# Reshaping a nanobody against an MmcQ/YjbR family protein

Our target is an MmcQ/YjbR family DNA-binding protein, or possibly one domain of it. The site spans two helical stretches and their neighboring loops.

Here is the target: MTLFDRKTFDRVLGEWPGVRFVDQWDSHVAKVGDKVFAVLGEREDWRLVVKCSEESFEILTSLEGIAQAPYFAKRKWISIGDHSPLEQEELEHYVRRSYELVAAGLTKKLRGELGIVIDNAPRL

And here is our starting nanobody: EVQLVESGGGLVQTGDSLRLSCAASGSISRVLVEAWFRQAPGKQRELVARVNKKADTKYADFAKVRFTISRDTAKQTVYLQMSSLRPEDTAVYYCAVLKRINIYWGQGTQVTVSS

Modelled complex:
């Protein structure tokens, strides 16, 4: 039972303010506001695509099963395969981090309307 | 939590070798990867080499011939053996570990290669 399971993905992410899901690109996409923050898709293996910080991008992409996401070549987005060494707690952290990074790019008005509160403490 | 201390940097000439050390203190449980990064002036920090807990290694293209990452588990120390150094290797070299969800960085050690 991991975030690579669609029902688990929806249950965990769906509790966060402003999150909605849509199926597109043969994938299951999570958005906050109108912005993508996570993509769950099956290719050769189940993959979870998320945005990460510049700092974490370099070390995470050095792990087996984690690479820069194909369609986000100029941005710090990573594709995490189901064979990566990240456990469920770590996967949930990085998906949550992606949500926070993307939500910080929304207008203050929209965040307020969606009930989003961003913690400014330093985190990966 | 873990603290990292790099050592072994300095001023050397083209063609010289250096061995960098990164000593870890504190708990190393759930460390997924140990790595060396470098940052030259005006450039972004870049991976040099990493070793995972299975002892598999990965190197950046510029490093895979001239540099070797190794680990001494008993001493909780990771090494970067650098040979055939060139002026373009001049940078601050950082040790890093990913422990659970946190990346820990050392303060860096300067390597300067004169022509």
């Amino acid at each position: 039972m991991t975030l690579f399971d669609r029902k688990t993905f929806d249950r965990v992410l769906g509790e966060w303010p402003g999150v909605r899901f849509v199926d597109q690109w043969d994938s299951h996409v999570a958005k906050v506001g109108d912005k993508v923050f996570a993509v769950l898709g099956e290719r050769e293996d189940w993959r979870l695509v998320v945005k990460c910080s510049e700092e974490s991008f370099e070390i995470l992409t050095s792990l087996e099963g984690i690479a820069q996401a194909p369609y986000f070549a100029k941005r710090k987005w990573i594709s995490i395969g189901d064979h990566s060494p990240l456990e469920q707690e770590e996967l949930e952290h990085y998906v949550r981090r992606s949500y926070e990074l993307v939500a910080a790019g929304l207008t203050k008005k929209l965040r307020g309307e969606l009930g989003i509160v961003i913690d400014n403490a330093p985190r990966l | 939590e873990v603290q990292l201390v790099e050592s072994g940097g300095g001023l050397v000439q083209t063609g010289d070798s250096l061995r960098l050390s990164c000593a870890a203190s504190g708990s190393i449980s759930r460390v997924l990867v140990e790595a060396w990064f470098r940052q030259a002036p005006g450039k972004q920090r870049e991976l040099v080499a990493r070793v995972n807990k299975k002892a598999d290694t990965k190197y950046a293209d510029f490093a895979k011939v001239r540099f070797t990452i190794s680990r001494d588990t008993a001493k909780q120390t990771v090494y970067l053996q650098m040979s055939s150094l060139r002026p373009e290797d001049t940078a601050v070299y950082y040790c890093a570990v990913l422990k659970r969800i946190n990346i820990y960085w050392g303060q860096g050690t300067q390597v300067t290669v004169s022509s």

We number each chain sequentially, without an antibody scheme. On the target, hydrophobic I59 and L63 lie among glutamates: E55, E58 and E64 in one stretch, and E87, E89 and E90 in the other. All the structures and binding effects here are computed, not measured. Each round starts from the best design so far, which we call the baseline.

## Round 1: R30G+V33I

We begin in CDR1, where R30 forms salt bridges with target E87 and E90, and V33 rests against I59 and L63. In this binder, R30G+V33I is predicted to reduce binding. The variant cannot be placed reliably, so contacts cannot tell us which change is responsible.

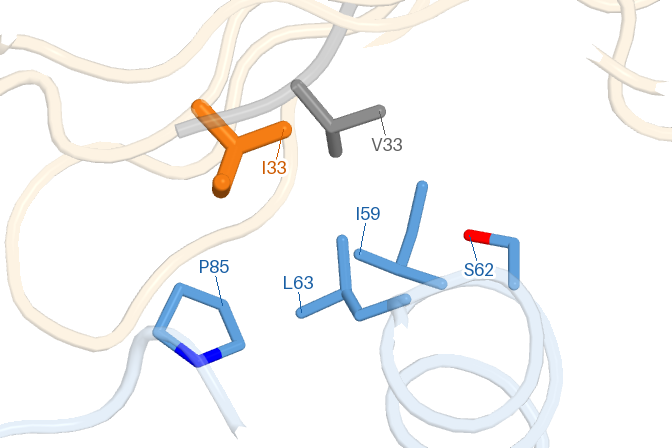
V33I, with the old side chain in gray, the new one in orange, and target I59, S62, L63 and P85 in blue. These views use one predicted model apiece and draw its polar contacts as dashes; the text follows the consensus of the predictions, so the two can differ.

## Round 2: R30G+L32T

Again we remove R30's salt bridges, now also changing L32, which grazes target L63, P85, L86 and E90. The computed outcome for engagement is essentially no change, and the baseline stays.

G30 has no stable partner and T32 only brushes L63, but the binder shifts, adding framework contacts with target E55 and E58. These may offset the lost bridges, and suspicion for round 1 now leans toward V33I.

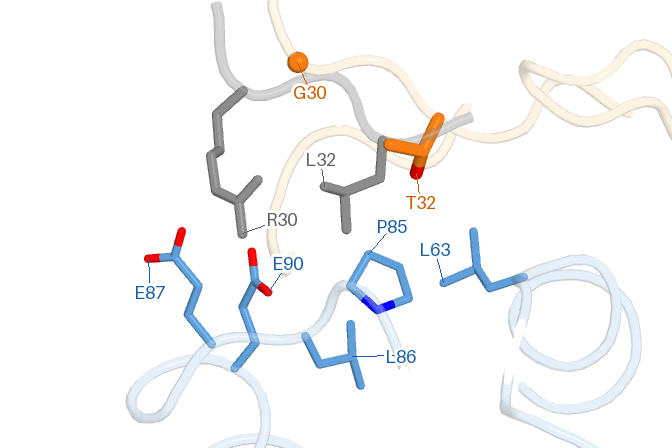
R30G+L32T beside target L63, P85, L86, E87 and E90.

## Round 3: V33P+K58R

V33 sits on target I59 and L63, while the binder's K58, in CDR2, skims T61 and S62. If the binder takes on V33P+K58R, engagement will likely be severely impaired. No dependable pose emerges. Proline may distort the backbone, but we cannot separate the two changes.

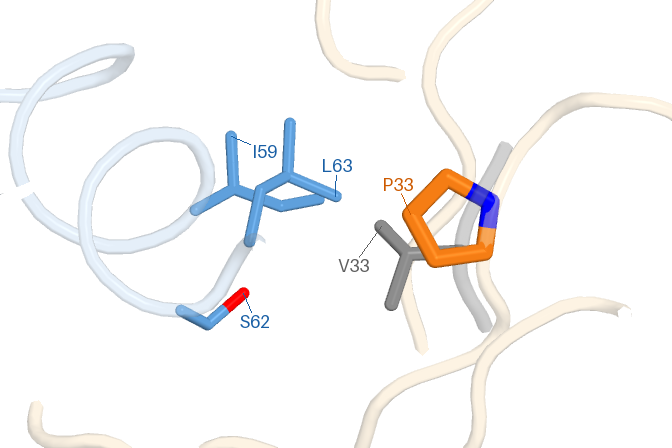
V33P laid onto the baseline's pose, near target I59, S62 and L63.

## Round 4: L98V+I103L

In CDR3, L98 and I103 both meet target I59, and I103 also reaches E55, S56 and L124. In this binder, L98V+I103L sharply reduces predicted binding, leaving the pose uncertain. Both positions remain hydrophobic, which suggests that shape matters at one or both.

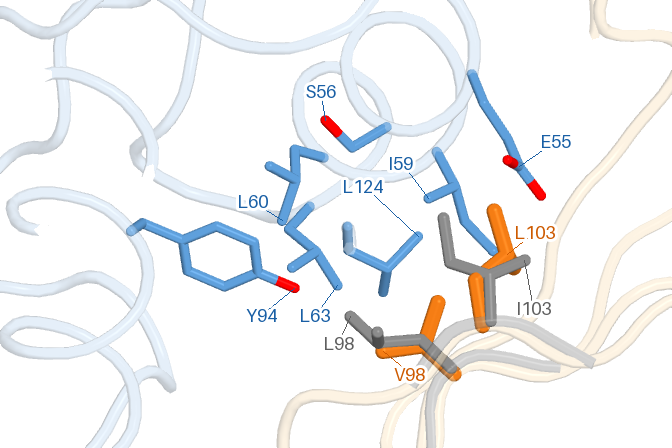
L98V+I103L laid onto the baseline's pose, with target residues including E55, S56, I59 and L124.

## Round 5: R30M+I103F

Now we replace R30, the partner of target E87 and E90, along with I103, over target I59. The modelled outcome is a large loss, with no trustworthy pose. Since round 2 tolerates losing R30, the bulky phenylalanine is the likelier cause.

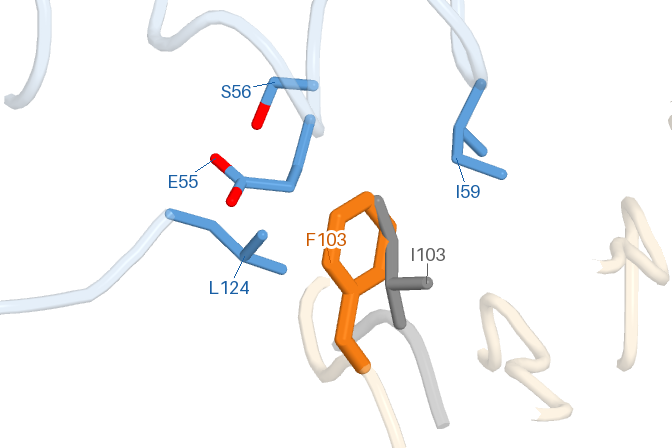
I103F beside target E55, S56, I59 and L124.

## Round 6: V33W+A96W

V33 contacts target I59 and L63, and A96, at the base of CDR3, only just reaches I59. With V33W+A96W, engagement will likely be greatly impaired. We have no reliable pose to inspect, though two tryptophans may be too much to fit around I59.

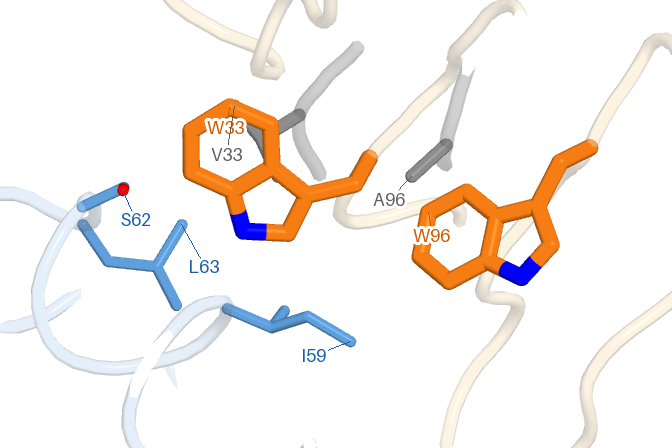
V33W+A96W near target I59, S62 and L63.

## Round 7: R30A+K53Y

R30 pairs with target E87 and E90, whereas K53, in CDR2, has no lasting contact. In this binder, R30A+K53Y is predicted to boost binding, and it becomes the baseline.

Y53 lies against target L63 and E64 and hydrogen-bonds to E64. The pose shifts, bringing framework F37 and L47 onto target E55 and E58, respectively. A30 holds nothing steadily, so the tyrosine plausibly helps, although this round does not isolate it.

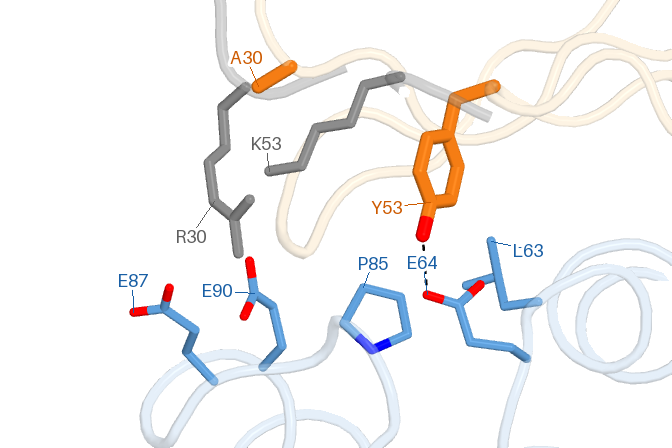
R30A+K53Y with target L63, E64, P85, E87 and E90.

## Round 8: A30R+I101V

We turn the unengaged A30 back into arginine and shorten CDR3's I101, which touches target E89, E90 and H93. The predicted outcome is an improvement, and both changes carry forward.

R30 regains its salt bridges to target E87 and E90 and hydrogen-bonds to the P85 backbone, while V101 keeps E90 and H93. Restoring positive charge beside the glutamates is a reasonable explanation, but either change could contribute.

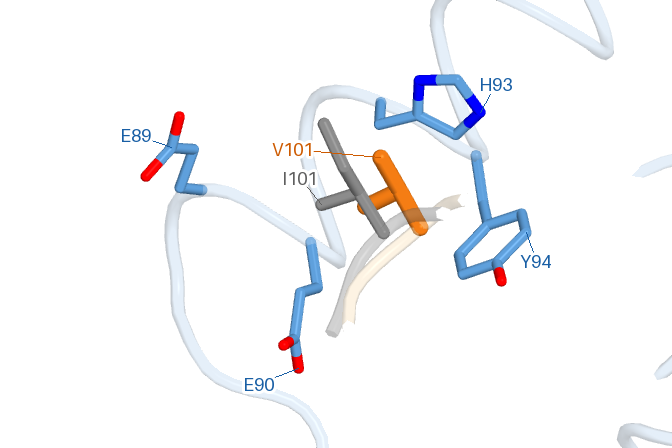
I101V beside target E89, E90, H93 and Y94.

## Round 9: Y53L+I103T

Y53 now covers target L63, E64 and P85, and I103 leans on I59. If the binder takes on Y53L+I103T, engagement will likely be much weaker. T103 still meets I59, but L53 has no stable contact. Both the missing ring and the added polarity could be costly.

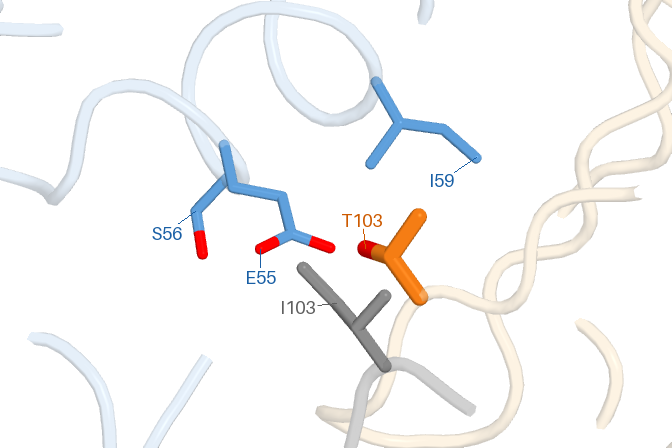
I103T near target E55, S56 and I59.

## Round 10: Y53L

This time we change only Y53, with its ring packing and hydrogen bond to target E64. In this binder, Y53L greatly reduces modelled binding. Leucine fails to hold the target loop, and the binder's K54 stops packing against E64. That isolates the tyrosine's value, which probably comes from its reach, flat surface and hydroxyl.

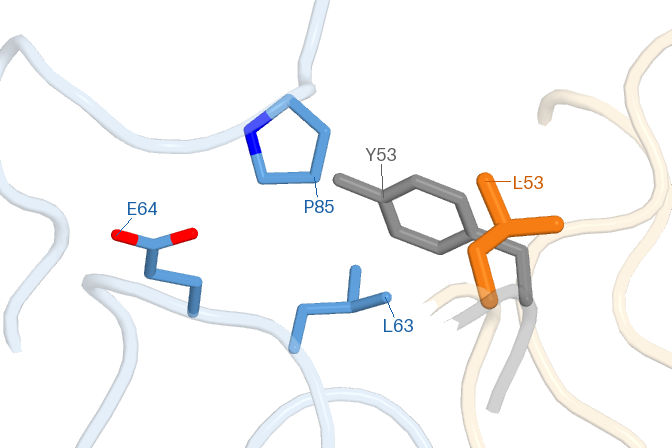
Y53L beside target L63, E64 and P85.

## Round 11: K54L

Next door, K54 lies along target E64 and forms a salt bridge with it. The expected outcome of K54L is a loss. Leucine only grazes E64 and cannot pair with its charge, which likely explains the drop.

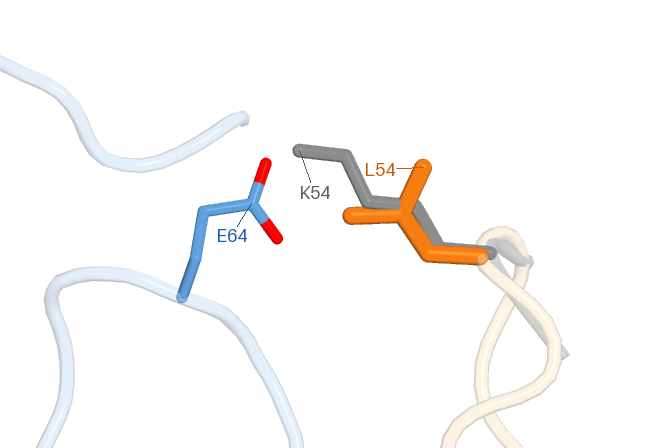
K54L next to target E64.

## Round 12: L32E

Back in CDR1, L32 now rests on target L63. With L32E, engagement will likely be heavily impaired. E32 still touches L63, but the binder's R30 loses its hold on target P85 and E87. A carboxylate probably suits neither the hydrophobic contact nor the acidic surroundings.

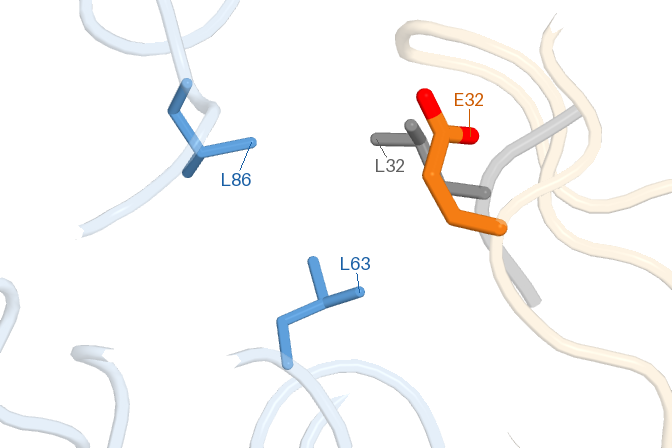
L32E with target L63 and L86.

## Round 13: R30F+Y53R

R30 engages target P85, E87 and E90, while Y53 engages L63, E64 and P85. In this binder, R30F+Y53R is predicted to cut binding steeply. Neither replacement finds a steady partner. Even beside a glutamate, positive charge at position 53 seems no substitute for the tyrosine's fit.

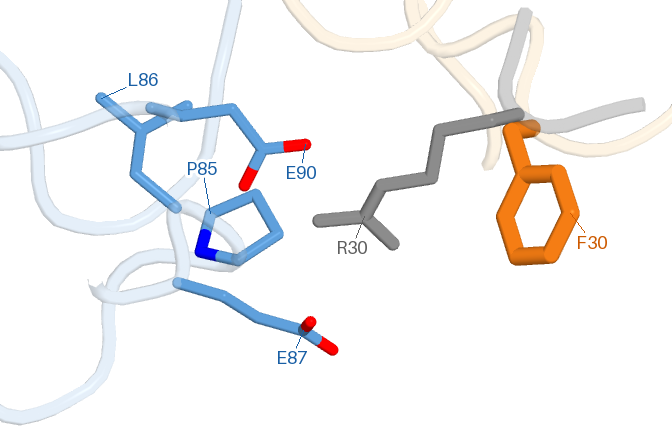
R30F near target P85, L86, E87 and E90.

## Round 14: V33T+I103S

Both V33 and I103 touch target I59, and V33 also meets L63. The computed outcome of V33T+I103S is a large loss.

The new residues keep those contacts, but they put hydroxyls against hydrophobic side chains, which is probably unfavorable. Other contacts rearrange too: binder R45 gains a salt bridge to target E58, while L32 leaves target L63.

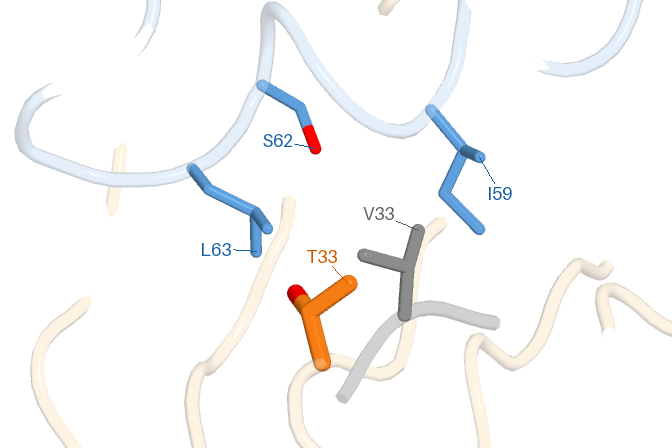
V33T beside target I59, S62 and L63.

## Round 15: R50N

In CDR2, R50 presses against target E58 and S62 and hydrogen-bonds to the E58 backbone. If the binder takes on R50N, engagement will likely be enhanced, so this becomes our baseline.

N50 keeps the backbone bond. Meanwhile, the binder's K58 gains a salt bridge to target E58 and hydrogen bonds to that residue's backbone and to T61. The smaller asparagine may give the lysine room to approach.

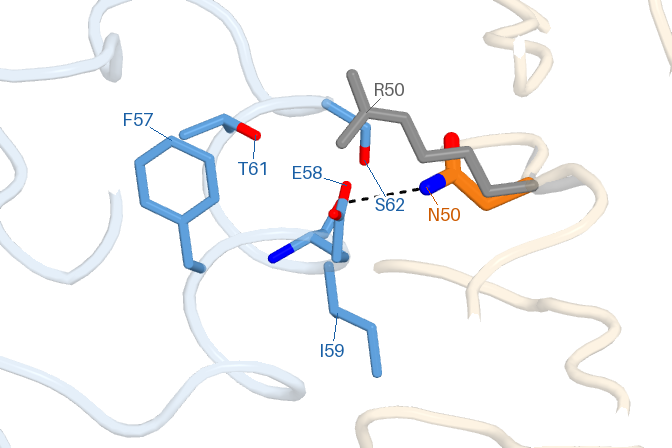
R50N with target F57, E58, I59, T61 and S62.

## Round 16: K58N+R100G

Binder K58 holds target E58 and T61, and CDR3's R100 forms salt bridges with target E87 and E89. In this binder, K58N+R100G leaves predicted binding about the same, and we keep the baseline.

N58 merely brushes target S62, and G100 skims E90 and Y94. The contacts do not explain why losing these bonds costs so little.

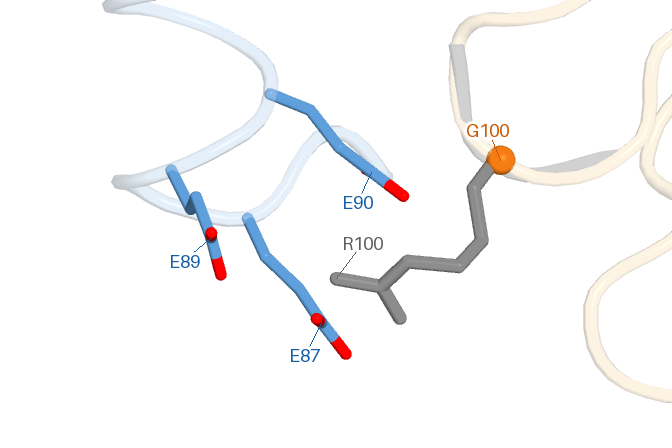
R100G near target E87, E89 and E90.

## R50N+K53Y+I101V together

Our best design comes from round 15. It differs from the start by R50N+K53Y+I101V and is predicted to bind far better, with a confidently modelled interface.

Here is its sequence: EVQLVESGGGLVQTGDSLRLSCAASGSISRVLVEAWFRQAPGKQRELVANVNYKADTKYADFAKVRFTISRDTAKQTVYLQMSSLRPEDTAVYYCAVLKRVNIYWGQGTQVTVSS

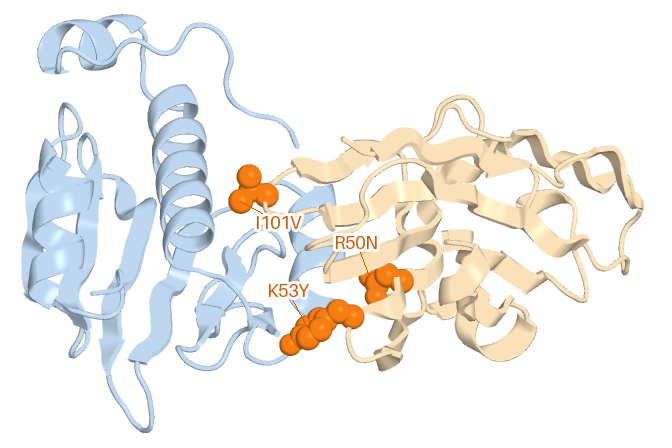
The whole complex, with the target in pale blue, the binder in pale orange, and the side chains of R50N+K53Y+I101V as orange spheres.

So what does this target want? Over its I59 and L63, the predictions favor modestly sized hydrophobic side chains: binder L32, V33, L98 and I103, supported by framework F37. At binder position 53 they favor tyrosine, which covers target L63, E64 and P85, with a lysine at 54 beside it.

Around that core, they favor asparagine over arginine at binder position 50, facing the target's E58 backbone, and the combination of R30 near target E87 and E90 with V101 against H93. Salt bridges appear unequal in value, since binder K58 and R100 can be replaced together with little predicted effect.

The predictions argue against leucine at binder positions 53 or 54 and against glutamate at 32. They also discourage bulkier, reshaped or polar side chains at 33 and 103, though that evidence comes entirely from paired changes.